The target is a putative transcriptional regulatory protein from Bradyrhizobium, possibly a single domain of it. Its binding site is largely helical, with nonpolar patches bordered by charged side chains.

Target sequence: MIEGELRRRFREEFDFTMPRFDVLAQLDREPSGLVLGELPKRLMVSAGNLTPIVDRLVADGYITRTASNLDRRVQIVCMTVEGRKTFRRMAKSHGAWLAELLADFPADRFDGLIGELDDLKGAVRDALQKP

The starting design was an 88-residue minibinder that met this site mainly through its first and third helices.

Starting sequence: SSSESAERRRVRRIAKIIVLIAALAALIAIANGGDNEEALEEFEDYGDELDDGGSGLDLEELRALLFDLTMAAFRFIRRLRRRARRRQ

Folding the sequences together gives this model.
């Protein structure tokens, strides 16, 4: 239950829920911001479920919500400096936790596994494209 | 090499494994008649970022990418579970 353990660790270390992390992750990918209306599709949640998450992040100072210069009826969401700092700390903690889970797995076994998975993916793709 | 360089390689390796597993799962879902081409494209885009050899990502960027990738994989799994329930 890797998702459950990650959720527990972030709650304990950062008092942060996974949906809030997910919003920040999307904004990290888009440094110039995102149209607010695009987030529900990106996160695979309803707009109604997303609204309180966005409102909380704005109130806490992690993101801004502003009107687009191109169309004042369109809302743009961006991470603040504090939001980006917080997200980067969480990403570091997440990476350290995953590395901890895999600490006993040899690095050369990783490279072999990557090669086998890449070969398998290619074989599946080829099979799907053949008549 | 430096401790940072070793950590970069480790994070990159973990991310590549997740990309490959997620892309394979998306391909299998497509083979079973699922509408998963967008998910496959997303995971392959992550893979392309990891393989950008010329400019390469620094450690902080790789950590962010790994987190983004993990969230995308959880969303994909939740999508598959929701579609299975509706298709009954």
């Amino acid at each position: 239950m890797i998702e459950g353990e990650l959720r527990r660790r972030f709650r304990e270390e950062f008092d942060f829920t996974m949906p809030r992390f997910d919003v920040l992750a999307q904004l990290d990918r888009e440094p110039s911001g995102l149209v607010l209306g695009e987030l529900p599709k990106r996160l695979m949640v309803s707009a109604g479920n997303l609204t309180p998450i966005v409102d909380r992040l704005v109130a806490d100072g992690y993101i801004t919500r502003t009107a687009s210069n191109l169309d004042r009826r369109v809302q743009i969401v961006c991470m603040t400096v504090e939001g980006r700092k917080t997200f980067r700390r969480m990403a570091k903690s997440h990476g350290a936790w995953l590395a901890e889970l895999l600490a006993d797995f040899p690095a050369d076994r990783f490279d072999g596994l990557i090669g086998e998975l890449d070969d398998l993916k290619g074989a599946v793709r080829d099979a799907l494209q053949k008549p | 090499s430096s401790s940072e360089s070793a950590e970069r390689r480790r994070v990159r390796r973990i991310a590549k494994i997740i990309v490959l597993i997620a892309a394979l799962a998306a391909l299998i879902a497509i083979a079973n008649g699922g509408d998963n081409e967008e998910a496959l494209e997303e995971f392959e885009d992550y893979g392309d970022e990891l393989d950008d050899g010329g400019s390469g990502l620094d450690l902080e960027e790789l950590r962010a990418l790994l987190f983004d990738l993990t969230m995308a994989a959880f969303r994909f799994i939740r999508r598959l579970r929701r579609r299975a329930r509706r298709r009954q």

All structures and binding changes described here were computed, and none was measured. Each mutant was made by editing the best design so far.

## Mutant 1

Arg63Gln + Arg75Glu + Arg79Lys was predicted to bind less well than the starting design. Binder Arg75, in the third helix, had formed a salt bridge with target Asp22 and a hydrogen bond to the backbone of target Arg42. Glutamate lost both and set like charges together, the likeliest cost. Gln63 kept its predecessor's packing, while Lys79 only grazed target Met44.

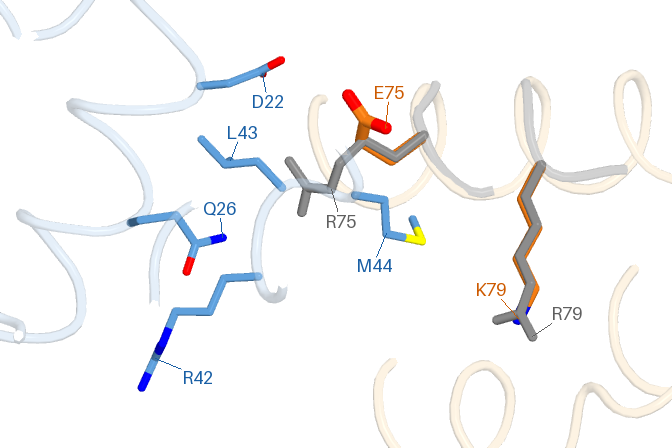
Arg75Glu and Arg79Lys near target Asp22, Arg42 and Met44, with old side chains gray, new ones orange and target residues blue. Throughout, dashed lines are the polar contacts of just the one model drawn; the text counts only contacts that most of the models share.

## Mutant 2

Against the starting design, Glu38Phe + Phe67Glu was far weaker in the model. Binder Phe67 had occupied a largely nonpolar pocket that included target Phe10, Phe21, Ala25 and Phe87. Glutamate hydrogen-bonded to target His94 but lost Phe10 and Ala25, and burying its charge was probably expensive. Binder position 38 made no lasting contact in either form.

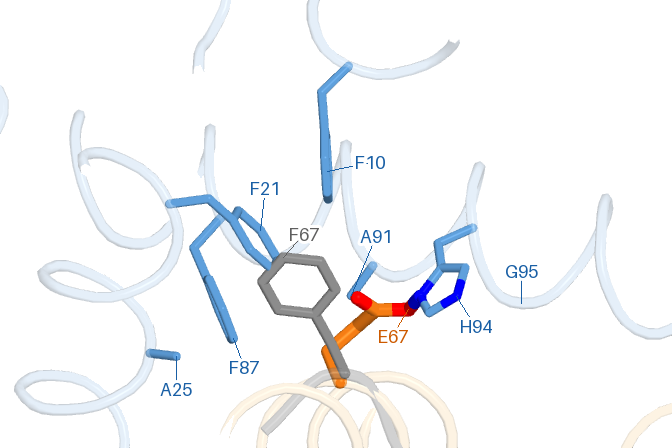
Phe67Glu among target Phe10, Phe21, Phe87 and His94.

## Mutant 3

The predicted effect of Leu24Ala + Glu38Asp + Arg63Thr was reduced engagement of the target. In the binder's first helix, Leu24 had rested against target Leu120 and Val124. Alanine reached neither, suggesting that lost hydrophobic packing was responsible. Thr63 still touched target Ala91 and Lys92, and Asp38 had no stable partner.

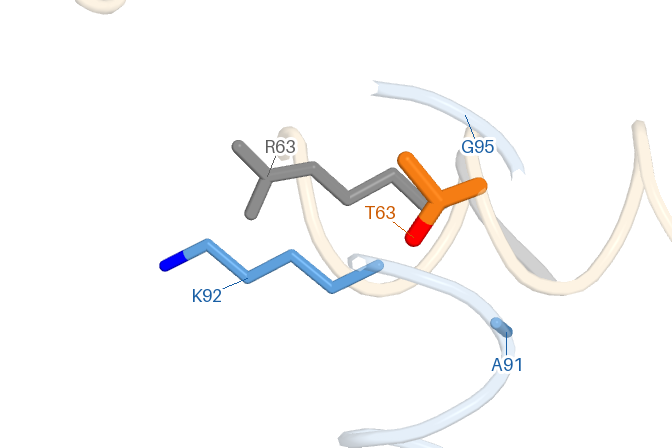
Arg63Thr beside target Ala91 and Lys92.

## Mutant 4

Arg10Tyr + Asp68Thr appeared to improve computed binding. Binder Tyr10 kept arginine's contact with target Ala99 and added Phe110, a suitable neighbor for an aromatic ring. Binder Thr68 still lay against target Ala25 and Arg29, but without aspartate's negative charge next to target Asp28. Either edit could have supplied the gain, and both were carried forward.

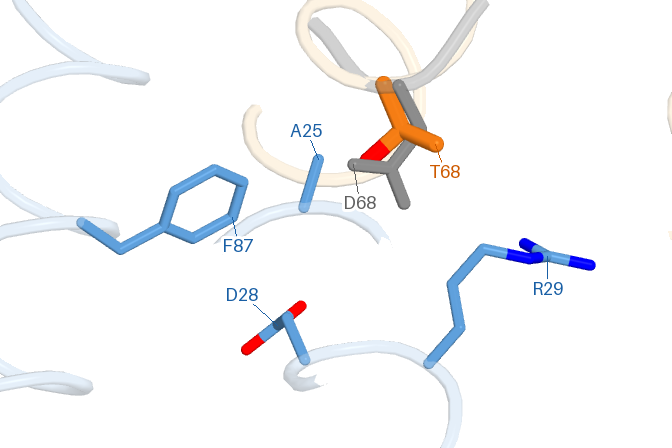
Asp68Thr near target Ala25, Asp28 and Arg29.

## Mutant 5

Placed in the best design so far, Ile21Asp + Leu24Phe + Glu44Met shifted predicted binding sharply for the worse. Binder Asp21 gave up isoleucine's contact with target Leu117, and Phe24 held target Leu120 but not Val124. In the second helix, Met44 touched target Lys121 and Arg125 but could not replace glutamate's salt bridges to them. All three edits plausibly contributed.

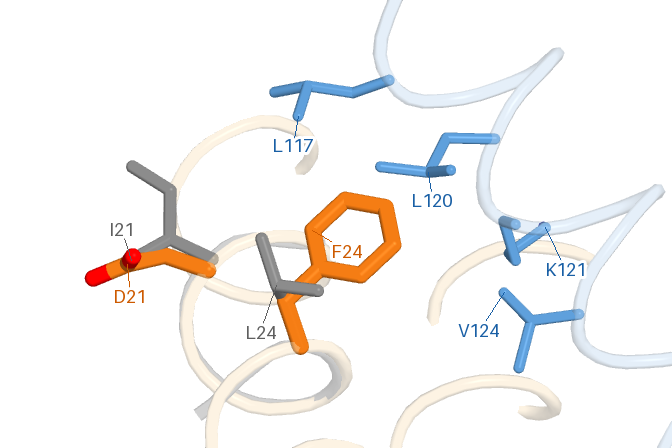
Leu24Phe and Ile21Asp facing target Leu117, Leu120 and Val124.

## Mutant 6

The model placed Leu24Met + Ile30Met + Glu49Val below the best design so far. Binder Met24 traded target Val124 for Lys121, so all three replacements for Leu24 had lost Val124, hinting that leucine's shape mattered. Val49 gave up a salt bridge to target Arg29, although binder Glu42 formed one instead. Position 30 stayed clear of the target.

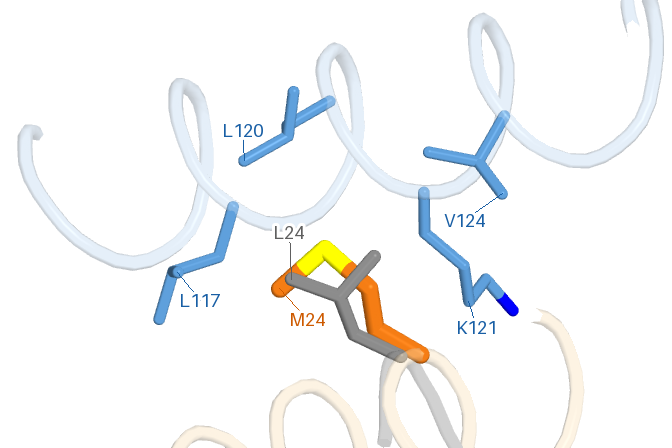
Leu24Met near target Leu120, Lys121 and Val124.

## Mutant 7

Arg13Lys + Phe67Met was about equivalent to the best design so far in predicted binding. Binder Lys13 preserved the salt bridge to target Asp111 and the packing against Phe110 and Ile114. Binder Met67 stayed in the pocket, losing target Phe87 and Met90 but reaching Leu6. Each edit conserved charge or nonpolar character, which may explain the tolerance. The pair was not adopted at this point.

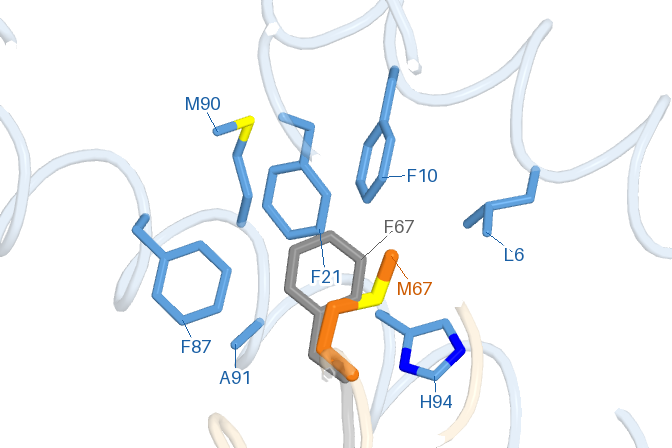
Phe67Met among target Leu6, Phe10, Phe21 and Phe87.

## Mutant 8

With Arg13His + Ile14Val + Ala64Leu, modelled engagement was reduced. Binder His13 offered target Asp111 a hydrogen bond in place of a salt bridge, and the shorter Val14 kept target Leu102 but lost Phe110. Leu64 added a contact with target Phe87, which apparently did not offset those losses in the first helix.

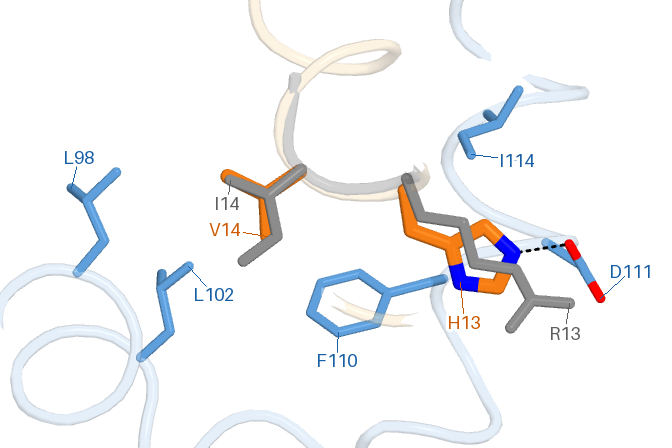
Arg13His and Ile14Val near target Leu102, Phe110 and Asp111.

## Mutant 9

Arg13Lys + Ala39Gln + Phe67Met was predicted to improve binding, and all three edits were carried forward. Binder Lys13 again paired with target Asp111, while Met67 lay against target Phe10, Phe21, Phe87, Ala91 and His94. The only difference from mutant 7 was Ala39Gln in the second helix, which points to that edit in this background. Yet neither alanine nor glutamine steadily touched the target there, so the contacts did not explain the gain.

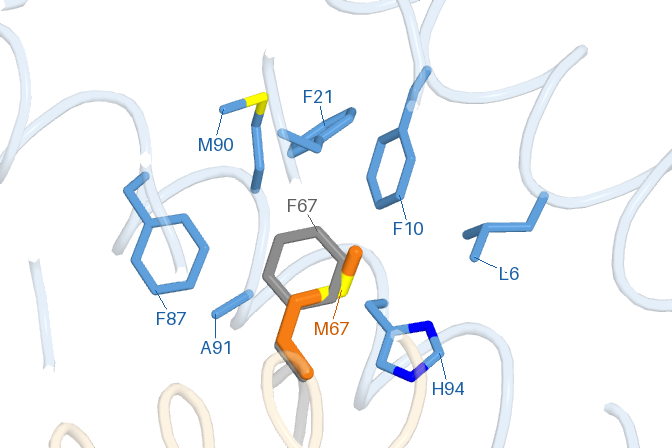
Phe67Met beside target Phe21, Phe87, Ala91 and His94.

## Mutant 10

Introducing Leu27Glu + Arg63Gln shifted computed binding unfavorably. Binder Leu27 had covered target Val124 and Leu128 as well as Lys121 and Arg125. Glutamate formed salt bridges with the two basic residues but abandoned the nonpolar pair, probably a poor exchange because water competes for exposed charges. Gln63 removed a like-charge approach to target Lys92, but binder Thr70 lost its hydrogen bond to target His94.

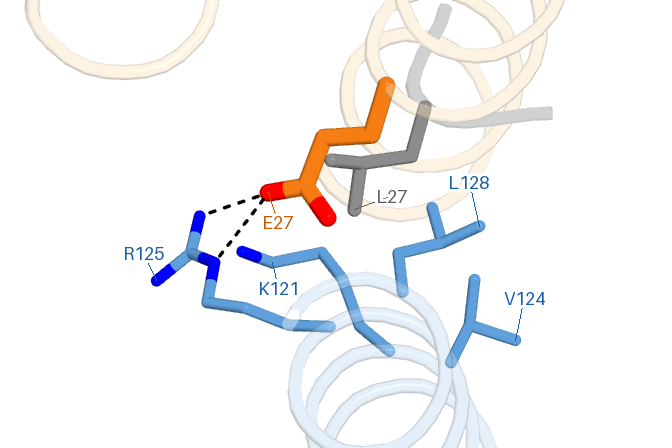
Leu27Glu facing target Lys121, Val124, Arg125 and Leu128.

## Mutant 11

Leu27Glu + Glu37Asn + Ala64Arg fell below the best design so far in predicted binding. This time binder Glu27 merely brushed target Arg125 and Leu128, again suggesting that leucine's packing was missed. Arg64 exchanged alanine's contact with target Arg88 for one with Phe87 and a salt bridge to Asp28. Position 37 had no steady partner before or after.

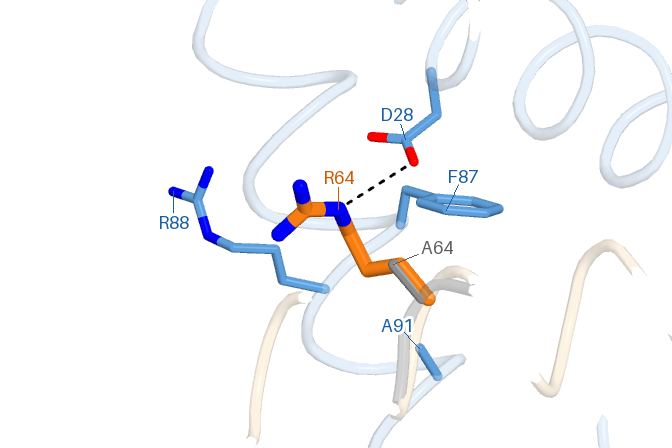
Ala64Arg near target Asp28, Phe87 and Arg88.

## Mutant 12

Compared with the best design so far, Thr70Tyr + Arg78Tyr was computed to be much weaker. Binder Thr70 had nestled against target His94 and hydrogen-bonded to it, whereas the bulky tyrosine met target Leu6 instead. Tyr78 lost arginine's salt bridge to target Glu3 and found no replacement. The third helix thus gave up two polar anchors, whose separate costs were unresolved.

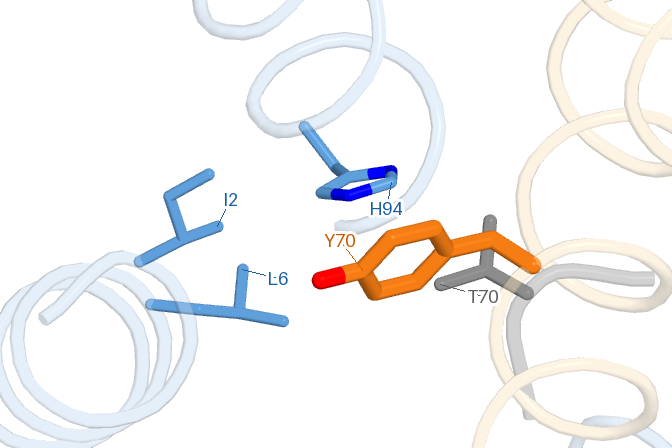
Thr70Tyr near target Leu6 and His94.

## Mutant 13

The modelled effect of Arg63Gln + Ala64Arg + Ala72Arg was poorer engagement. Binder Arg64 again paired with target Asp28, but also came close to the positive target Arg88. Gln63 only skimmed target Ala91 and Lys92, as did Arg72 with target Gln26 and Arg42. Binder Thr70 lost its hydrogen bond to target His94, so disturbed neighbors may have outweighed the new salt bridge.

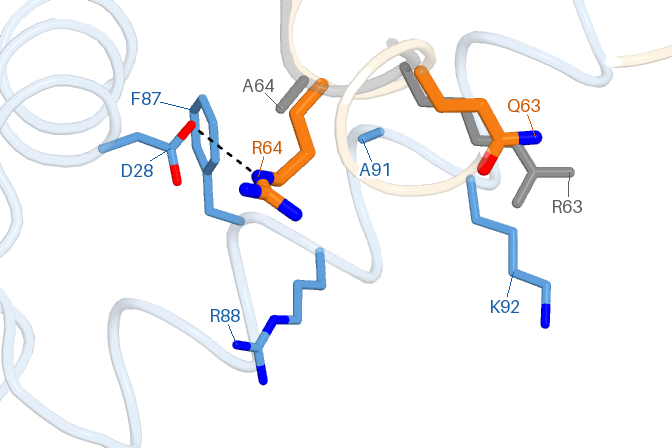
Ala64Arg and Arg63Gln near target Asp28, Arg88 and Lys92.

## Mutant 14

Leu20Phe + Phe74Tyr appeared to impair predicted binding. Binder Phe20 touched the same target residues as leucine, namely Ile114, Leu117, Asp118 and Lys121. Tyr74 kept target Glu3 and Met18 but lost Leu6. Its hydroxyl may have suited that partly nonpolar patch poorly, though the contacts offered only a thin explanation.

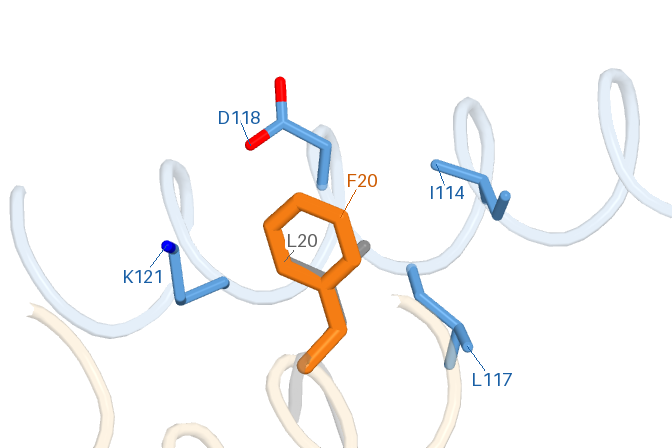
Leu20Phe against target Ile114, Leu117, Asp118 and Lys121.

## Mutant 15

Adding Lys16Tyr + Glu49His + Arg82Pro moved modelled binding in an unfavorable direction. Binder Tyr16 lay on target Ile114 as lysine had, but His49 lost the salt bridge to target Arg29. Pro82 removed a marginal contact with target Met44 and, lacking a backbone amide hydrogen, may have unsettled the end of the third helix.

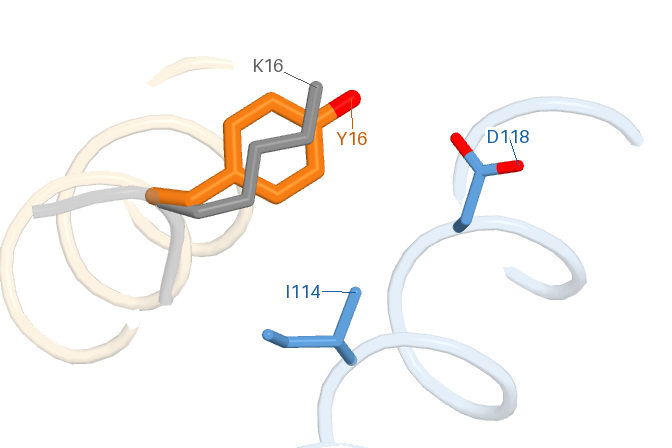
Lys16Tyr near target Ile114 and Asp118.

## Mutant 16

The prediction for Glu38Lys + Tyr46Asn lay far below that for the best design so far. In that design's second helix, Glu38 formed a salt bridge with target Lys41, and Tyr46 leaned on target Arg29. Charge reversal and loss of the ring could have undone both interactions, but the mutant could not be placed reliably on the target, so this remained conjecture.

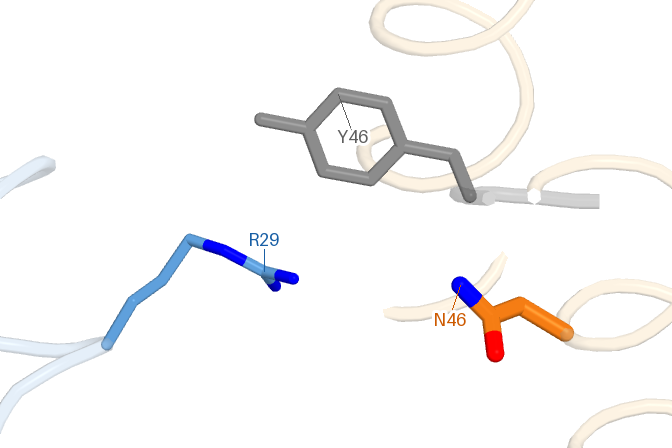
Tyr46Asn near target Arg29, with the mutant laid onto the earlier design's pose.

## The final design

Mutant 9 was the best overall, carrying Arg10Tyr + Arg13Lys + Ala39Gln + Phe67Met + Asp68Thr. It was predicted to bind far better than the starting design, with a confidently modelled interface.

Final sequence: SSSESAERRYVRKIAKIIVLIAALAALIAIANGGDNEEQLEEFEDYGDELDDGGSGLDLEELRALLMTLTMAAFRFIRRLRRRARRRQ

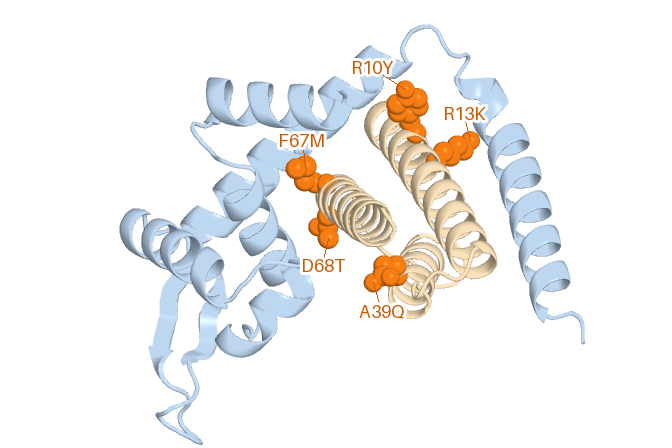
The whole final complex, with the target pale blue, the binder pale orange and side chains that differ from the start as orange spheres.

## What the target wants

Because edits came in groups, most preferences are inferences. On the binder's first helix, the predictions favor an aliphatic stripe of Ile14, Ile17, Leu20, Ile21, Leu24 and Leu27, covering the target from Leu102 to Leu128. Beside it, they favor tyrosine at position 10 near target Phe110, and lysine or arginine at 13 for target Asp111.

On the third helix, they favor methionine or phenylalanine at 67 in the aromatic pocket, small neutral residues such as threonine at 68 and 70, and phenylalanine at 74. Binder Arg75 and Arg78 complement target Asp22 and Glu3. On the second helix, glutamates at 38, 44 and 49 answer target Lys41, Lys121, Arg125 and Arg29, with Tyr46 also resting on Arg29. Gln39 is favored for no evident reason.

The predictions argue against charge at nonpolar binder positions 21, 27 and 67, against shortening or enlarging well-fitted side chains, and against breaking established salt bridges. New salt bridges did not rescue mutants that gave up packing.